Engineer: The target is a bacterial putative endonuclease.
Target sequence: MEHSTKPVLQQWWVYMLKCADSTFYTGVTTDLDRRLAEHNGDRAGKGARYTRARRPVELVWHEAGHDRSSALKREYQLKQLSRNEKRLLCIKG
Starting minibinder: QTVSLAEYEKYFDKGTLNGHSLADENGEIKYFVLLYEDGAVFVYTEDDTPLSKTDNVDSIEYGDDKIYVYYKDGKVAVVDADSPDFVLQ

Co-folded model of the target and the binder:
């Protein structure tokens, strides 16, 4: 078997934050702990404008086991959920 | 904003910080937009073919079926599902 020329497989996370105003933010990352710290301002000059304005944020749901493509597709699906659907997802786990 | 093979190869083995997908009005995914730690942003097809690149980016955000690209110098560009280009605002 010849070696694959595909990108290095890297663990991707899909995650959802609950912001201080009770809105939700969804995203993907290769390092969940680093990304949460960035969103909460523990790393200068990082994060997202949406969450910077709505700190503190809390990680309320995440999903491991993704590659890059599956994480990005899943993130799009989560973005299409209503606020109530996101709330129900986070309660069920 | 054409991506050379040499630039693509530098990033192919690197993990990305975060990203977003863009879909057309029918929900069909057109692009993946990925941010790297060094401030580079790439637009890819769903099959990971690089279409465009920009640099010196602070953050990217999804909203209203667009991706907003916030440069470190304060400029803003937009990417939408119609084109892989970074359109300055």
């Amino acid at each position: 078997m010849e070696h694959s020329t595909k990108p290095v497989l890297q663990q991707w996370w899909v995650y959802m934050l609950k912001c201080a105003d009770s809105t939700f933010y969804t995203g993907v990352t290769t390092d969940l702990d680093r990304r949460l710290a960035e969103h909460n301002g523990d790393r200068a000059g990082k994060g997202a404008r949406y969450t910077r304005a709505r700190r503190p944020v809390e990680l309320v749901w995440h999903e491991a086991g993704h590659d890059r493509s599956s994480a990005l597709k899943r993130e799009y699906q989560l973005k299409q959920l209503s606020r109530n659907e996101k709330r129900l997802l986070c309660i069920k786990g | 904003q054409t991506v050379s093979l040499a630039e693509y190869e530098k990033y192919f083995d690197k993990g990305t910080l975060n990203g977003h997908s863009l879909a057309d009005e029918n929900g069909e995914i057109k692009y993946f937009v990925l941010l790297y730690e060094d401030g580079a942003v790439f637009v890819y097809t769903e099959d990971d073919t690089p279409l465009s690149k920009t640099d010196n980016v602070d953050s990217i955000e999804y909203g209203d079926d667009k991706i907003y690209v916030y440069y470190k110098d304060g400029k803003v560009a937009v990417v939408d599902a119609d084109s892989p280009d970074f359109v300055l605002q």

Analyst: Every structure and binding outcome here comes from prediction, not measurement.

Engineer: Tell me what L34E in the binder does to predicted affinity.

Analyst: Lowers it, so the starting design remains the template. Leu34, on strand 2, rests against target Arg68 and Leu72, while the glutamate variant has no reliable pose. A charge probably sits poorly beside that target leucine, even with an arginine nearby.

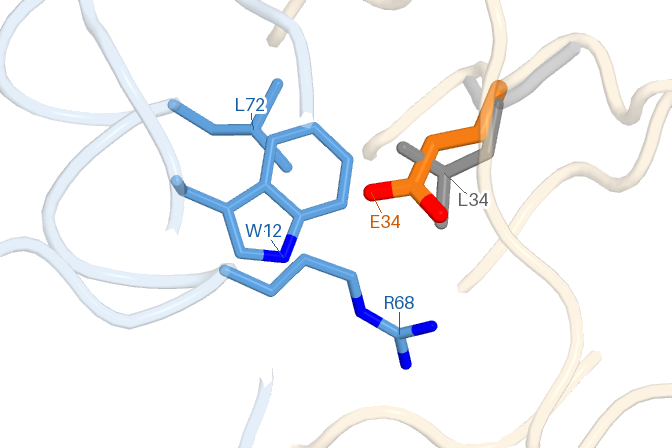
L34E overlaid on the template's pose, with the old side chain gray, the new one orange, and target Trp12, Arg68 and Leu72 blue. These views use one predicted model apiece and draw its polar contacts as dashes; the text goes by what most predictions agree on, which may be fewer bonds.

Engineer: Would the Y44L variant bind less well than the template?

Analyst: No, it is predicted to bind about as well, and the template stays. Both side chains only graze target Arg68 from strand 3, so the ring seems to contribute little.

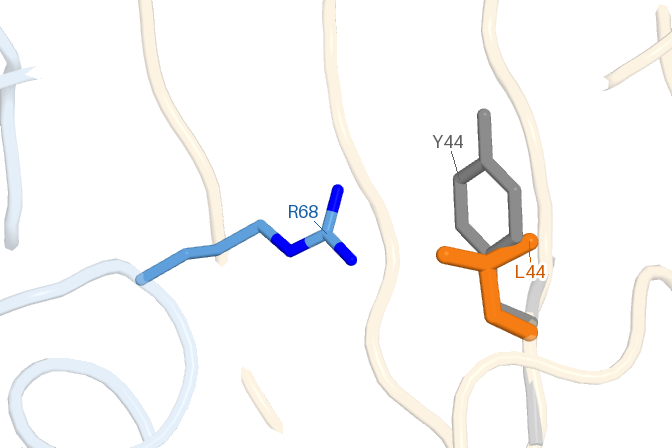
Y44L beside target Arg68.

Engineer: Would L17H be a gain or a loss for binding?

Analyst: Neither, as modelled, so it isn't kept. On strand 1, Leu17 hydrogen-bonds through its backbone to target Thr29 and Arg34. Histidine instead bonds to target Arg35 through its backbone and Glu38 through its side chain. Further polar contacts appear elsewhere, with no net benefit.

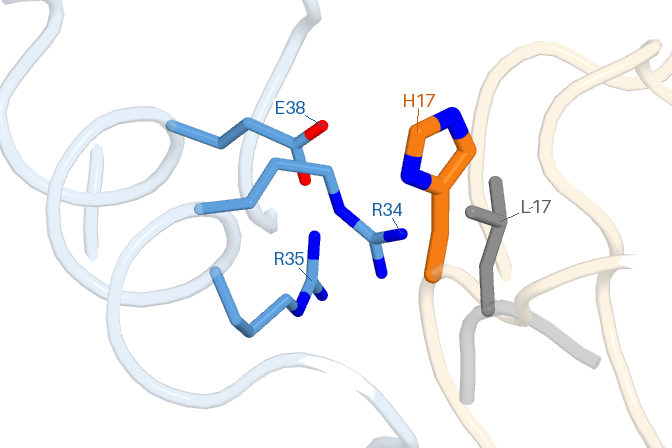
L17H with target Arg34, Arg35 and Glu38.

Engineer: Should E61L be avoided?

Analyst: Yes, predicted binding drops. Glu61, on strand 5, lies against target Arg49 and hydrogen-bonds to the target backbone at Arg49 and Tyr50. Leucine's side chain cannot make those bonds, which may be why the variant's placement is uncertain.

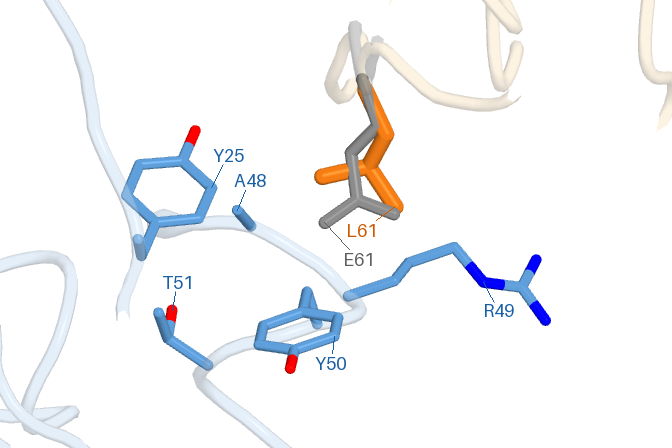
E61L overlaid on the template's pose, near target Arg49 and Tyr50.

Engineer: Claim: the S21A variant and the template bind about equally. True or false?

Analyst: False; the variant is predicted to bind better and becomes the template. Ser21, on strand 1, hydrogen-bonds to the backbone of target Leu72, whereas alanine nestles against that residue. A small nonpolar group seems to suit this spot. Binder Thr16 and Asn18 also gain hydrogen bonds to target Arg34 and Tyr25, respectively, while binder Ile29 loses touch with target Lys73.

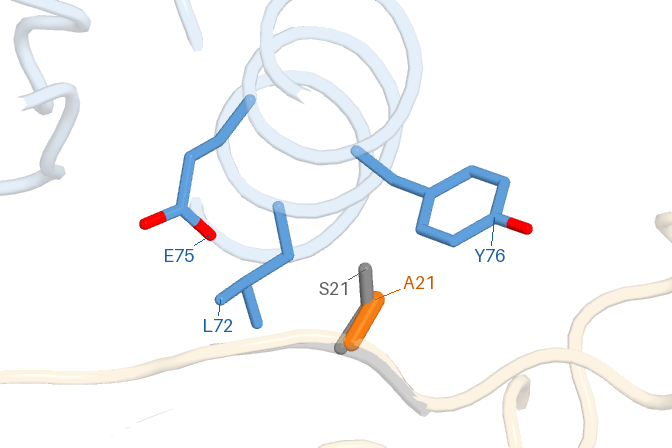
S21A with target Leu72, Glu75 and Tyr76.

Engineer: What does Y70L do to affinity?

Analyst: Lowers it, by prediction. Tyr70, on strand 6, leans on target Arg49, and with leucine no dependable pose emerges. A flat ring probably supports the arginine better than a branched chain does.

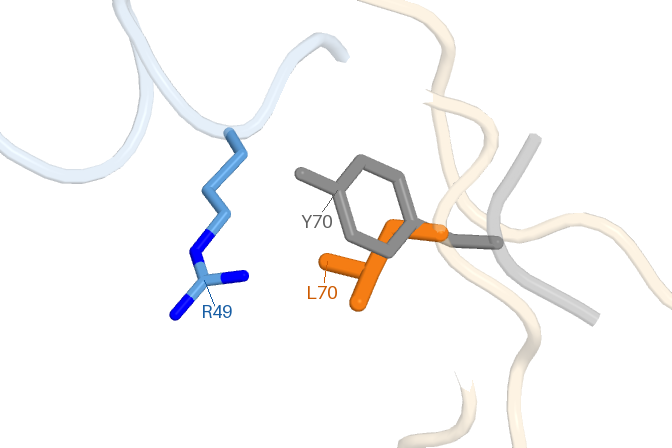
Y70L beside target Arg49.

Engineer: Would H20T bind less well than the template?

Analyst: Yes, less well in the model. His20, on strand 1, hydrogen-bonds to target Glu75 and presses against target Lys79. Threonine only brushes them and target Leu72, and is apparently too short for the job.

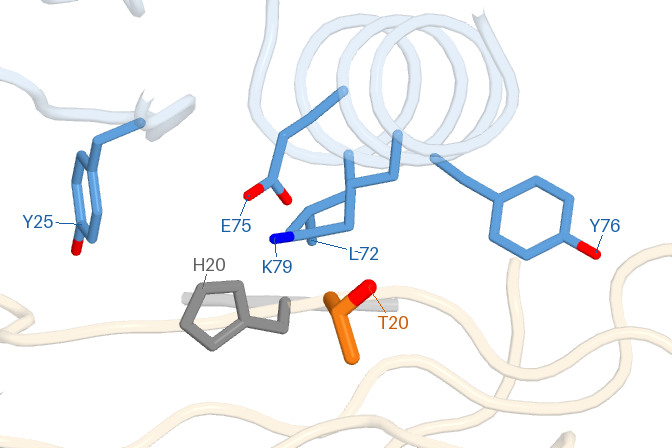
H20T with target Leu72, Glu75 and Lys79.

Engineer: Would H20Q be a gain or a loss?

Analyst: A large loss in predicted binding. The variant has no trustworthy pose, so its contacts can't be read. Since glutamine is longer than threonine and also polar, reach and polarity alone seem insufficient. Histidine's ring geometry may be what fits target Glu75 and Lys79.

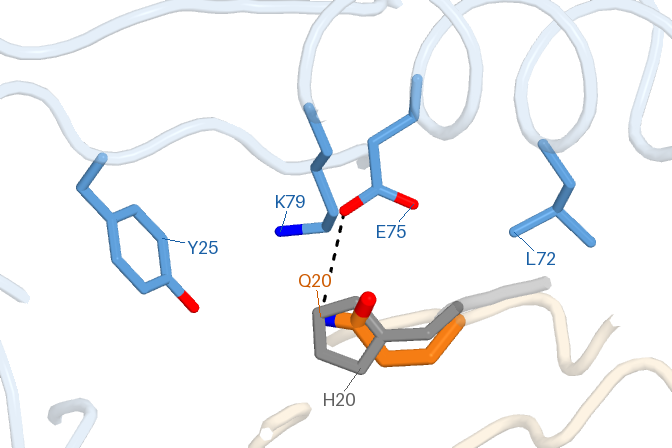
H20Q with target Tyr25, Leu72, Glu75 and Lys79.

Engineer: Should A21E be avoided?

Analyst: Yes, computed binding drops sharply. Ala21 fits against target Leu72, but the glutamate variant cannot be placed with confidence. Taken with serine's result, this suggests a tight site that disfavors bulk and charge.

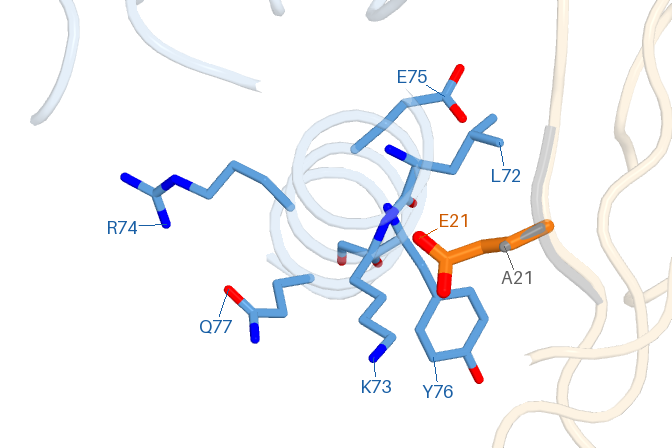
A21E overlaid on the template's pose, near target Leu72, Glu75 and Tyr76.

Engineer: Claim: E61Q and the template bind about equally. True or false?

Analyst: False; the variant is expected to bind worse, and its pose is uncertain. Glutamine keeps glutamate's size but, like leucine, lacks its charge. The target backbone around Tyr50 probably prefers a carboxylate as its hydrogen-bond acceptor.

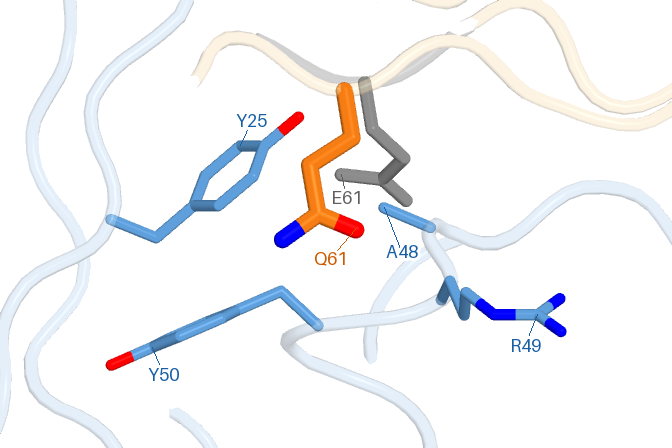
E61Q with target Ala48, Arg49 and Tyr50.

Engineer: Tell me what K14D does to predicted affinity.

Analyst: Raises it, and it joins S21A in the template. Neither residue at this loop position holds a steady target contact, and binder Phe12 loses its contact with target Thr5, so the contacts don't explain the gain. A more negative binder might suit this arginine- and lysine-rich surface.

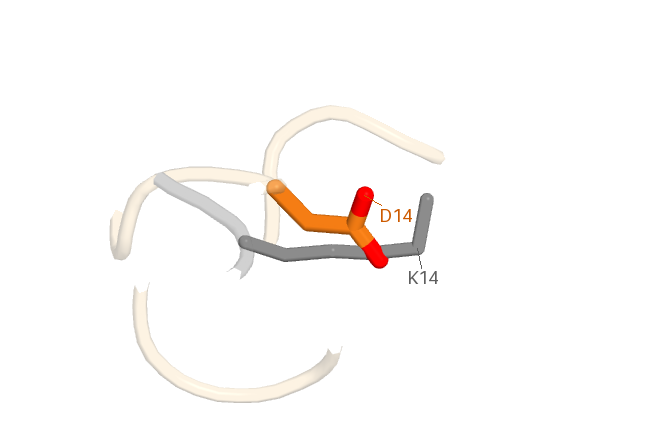
K14D with the earlier binder overlaid on the new pose and no target residue close enough to draw.

Engineer: Would the N18D variant bind less well than the template?

Analyst: No, it is predicted to bind far better and becomes the new template. On strand 1, aspartate keeps asparagine's hydrogen bond to target Tyr25 and adds a salt bridge to target Arg35. The benefit likely comes from adding a complementary charge with almost no change in shape. Binder Tyr62 also gains a hydrogen bond to target Gln80.

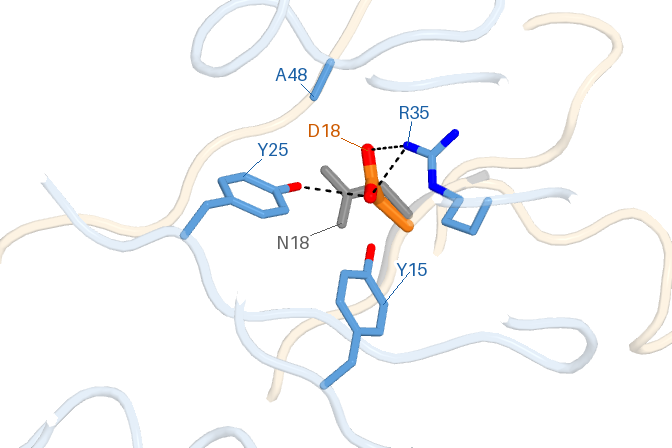
N18D with target Tyr25 and Arg35.

Engineer: Would D58I be a gain or a loss?

Analyst: A large loss in modelled binding. Asp58, on strand 5, forms a salt bridge with target Arg52, while isoleucine merely skims target Gly45. Losing that charge pair is the likely cause. The bond from binder Tyr62 to target Gln80 goes too, and new packing of binder Tyr44 against target Arg68 doesn't compensate.

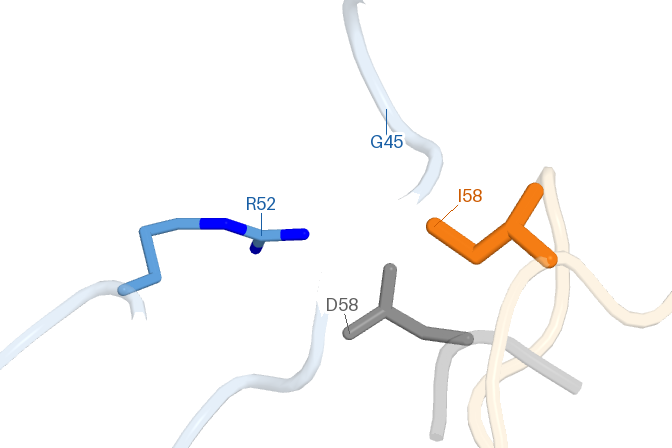
D58I with target Gly45 and Arg52.

Engineer: Should T16E be avoided?

Analyst: Yes, predicted binding drops. Thr16, in a loop, touches target Trp12 and bonds through its backbone to target Arg34. Glutamate keeps both contacts, adding hydrogen bonds to target Thr30 and a salt bridge to that arginine. However, binder Asp13 loses its salt bridge with target Arg68, which may outweigh the local gains.

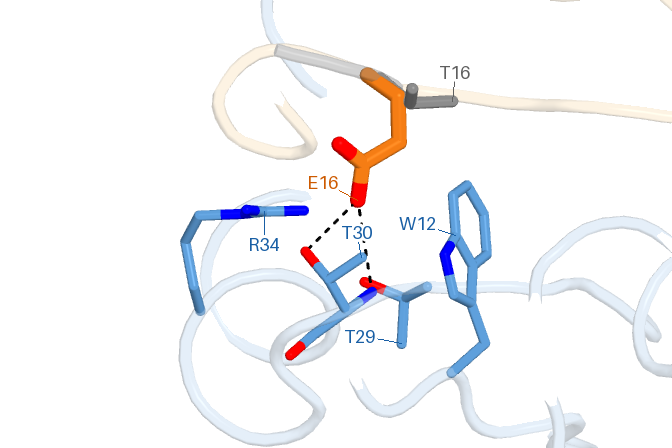
T16E with target Trp12, Thr30 and Arg34.

Engineer: Claim: G19Y and the template bind about equally. True or false?

Analyst: False; the variant is predicted to bind far worse. Gly19, on strand 1, lightly meets target Val28, Leu72 and Glu75. Tyrosine packs against the latter two and bonds to the glutamate, but the pose shifts. Binder Asp13 trades its contacts with target Gln10, Trp12 and Arg68 for target Thr29. The original arrangement probably has no room for a ring.

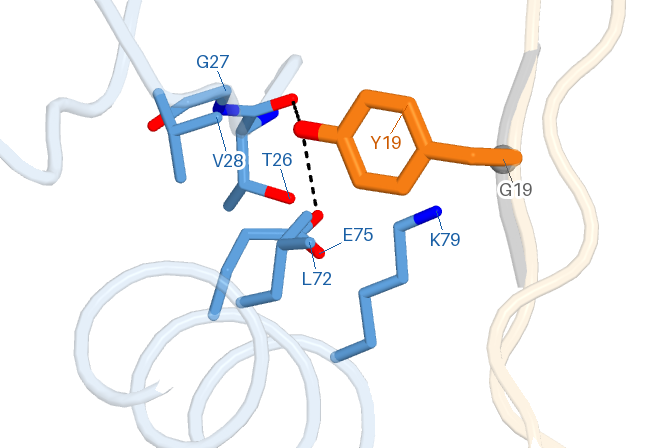
G19Y with the earlier binder overlaid on the new pose, near target Val28, Leu72 and Glu75.

Engineer: What does S59M do to affinity?

Analyst: Lowers it greatly, by prediction. Ser59, on strand 5, sits against target Arg49, and methionine reaches target Ala48 as well. Some packing appears elsewhere, but binder Asp13 loses its hold on target Trp12 and Arg68. The extra bulk may disturb the fit across the interface.

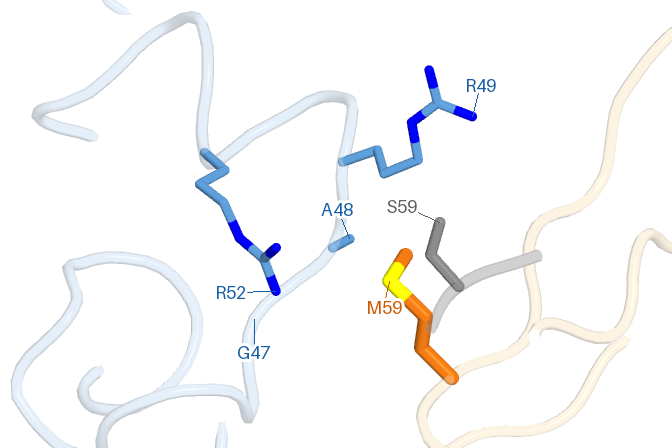
S59M with target Ala48 and Arg49.

Engineer: Would Y36F bind less well than the template?

Analyst: No, about as well in the model, so the template stays. Tyr36, on strand 2, hydrogen-bonds to target Arg68, whereas phenylalanine lacks the hydroxyl and makes no lasting contact. Binder Tyr8 and Tyr44 pick up bonds to that arginine, which may cover the loss.

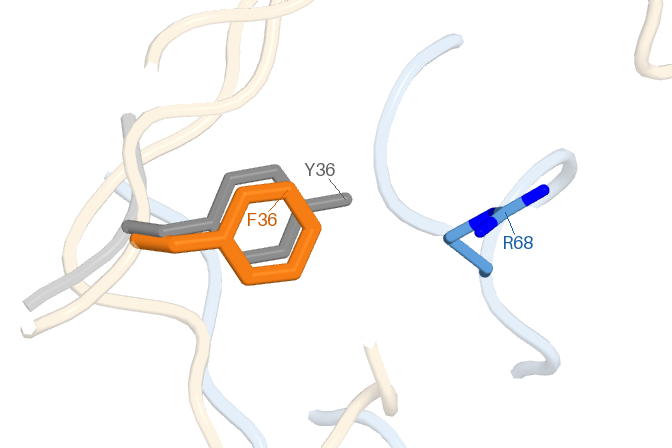
Y36F beside target Arg68.

Engineer: Which design comes out best overall?

Analyst: K14D/N18D/S21A, which has a confidently modelled interface and is predicted to bind far better than the start.
Final sequence: QTVSLAEYEKYFDDGTLDGHALADENGEIKYFVLLYEDGAVFVYTEDDTPLSKTDNVDSIEYGDDKIYVYYKDGKVAVVDADSPDFVLQ

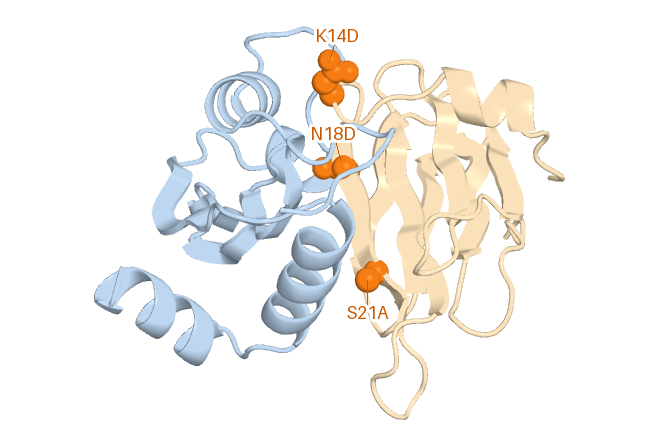
The final complex, with the target pale blue, the binder pale orange and the K14D/N18D/S21A side chains as orange spheres.

Engineer: What does this target want from a binder?

Analyst: The predictions favor well-placed carboxylates: binder Asp18 at target Arg35, binder Asp58 at target Arg52, and binder Glu61 at the backbone of target Tyr50. Aspartate also beats lysine at binder position 14. The bridge from binder Asp13 to target Arg68 looks worth protecting, though that evidence is indirect.

They also favor histidine at binder position 20 for target Glu75, leucine at 34 against target Arg68, and tyrosine at 70 against target Arg49. Binder Gly19, Ala21 and Ser59 appear best kept small, while positions 17, 36 and 44 tolerate the replacements tried.

The things to avoid are bulk at those small positions, glutamate at binder positions 16, 21 or 34, and loss of charge at 58 or 61. Extra local contacts can come with weaker predicted binding when established ones break elsewhere.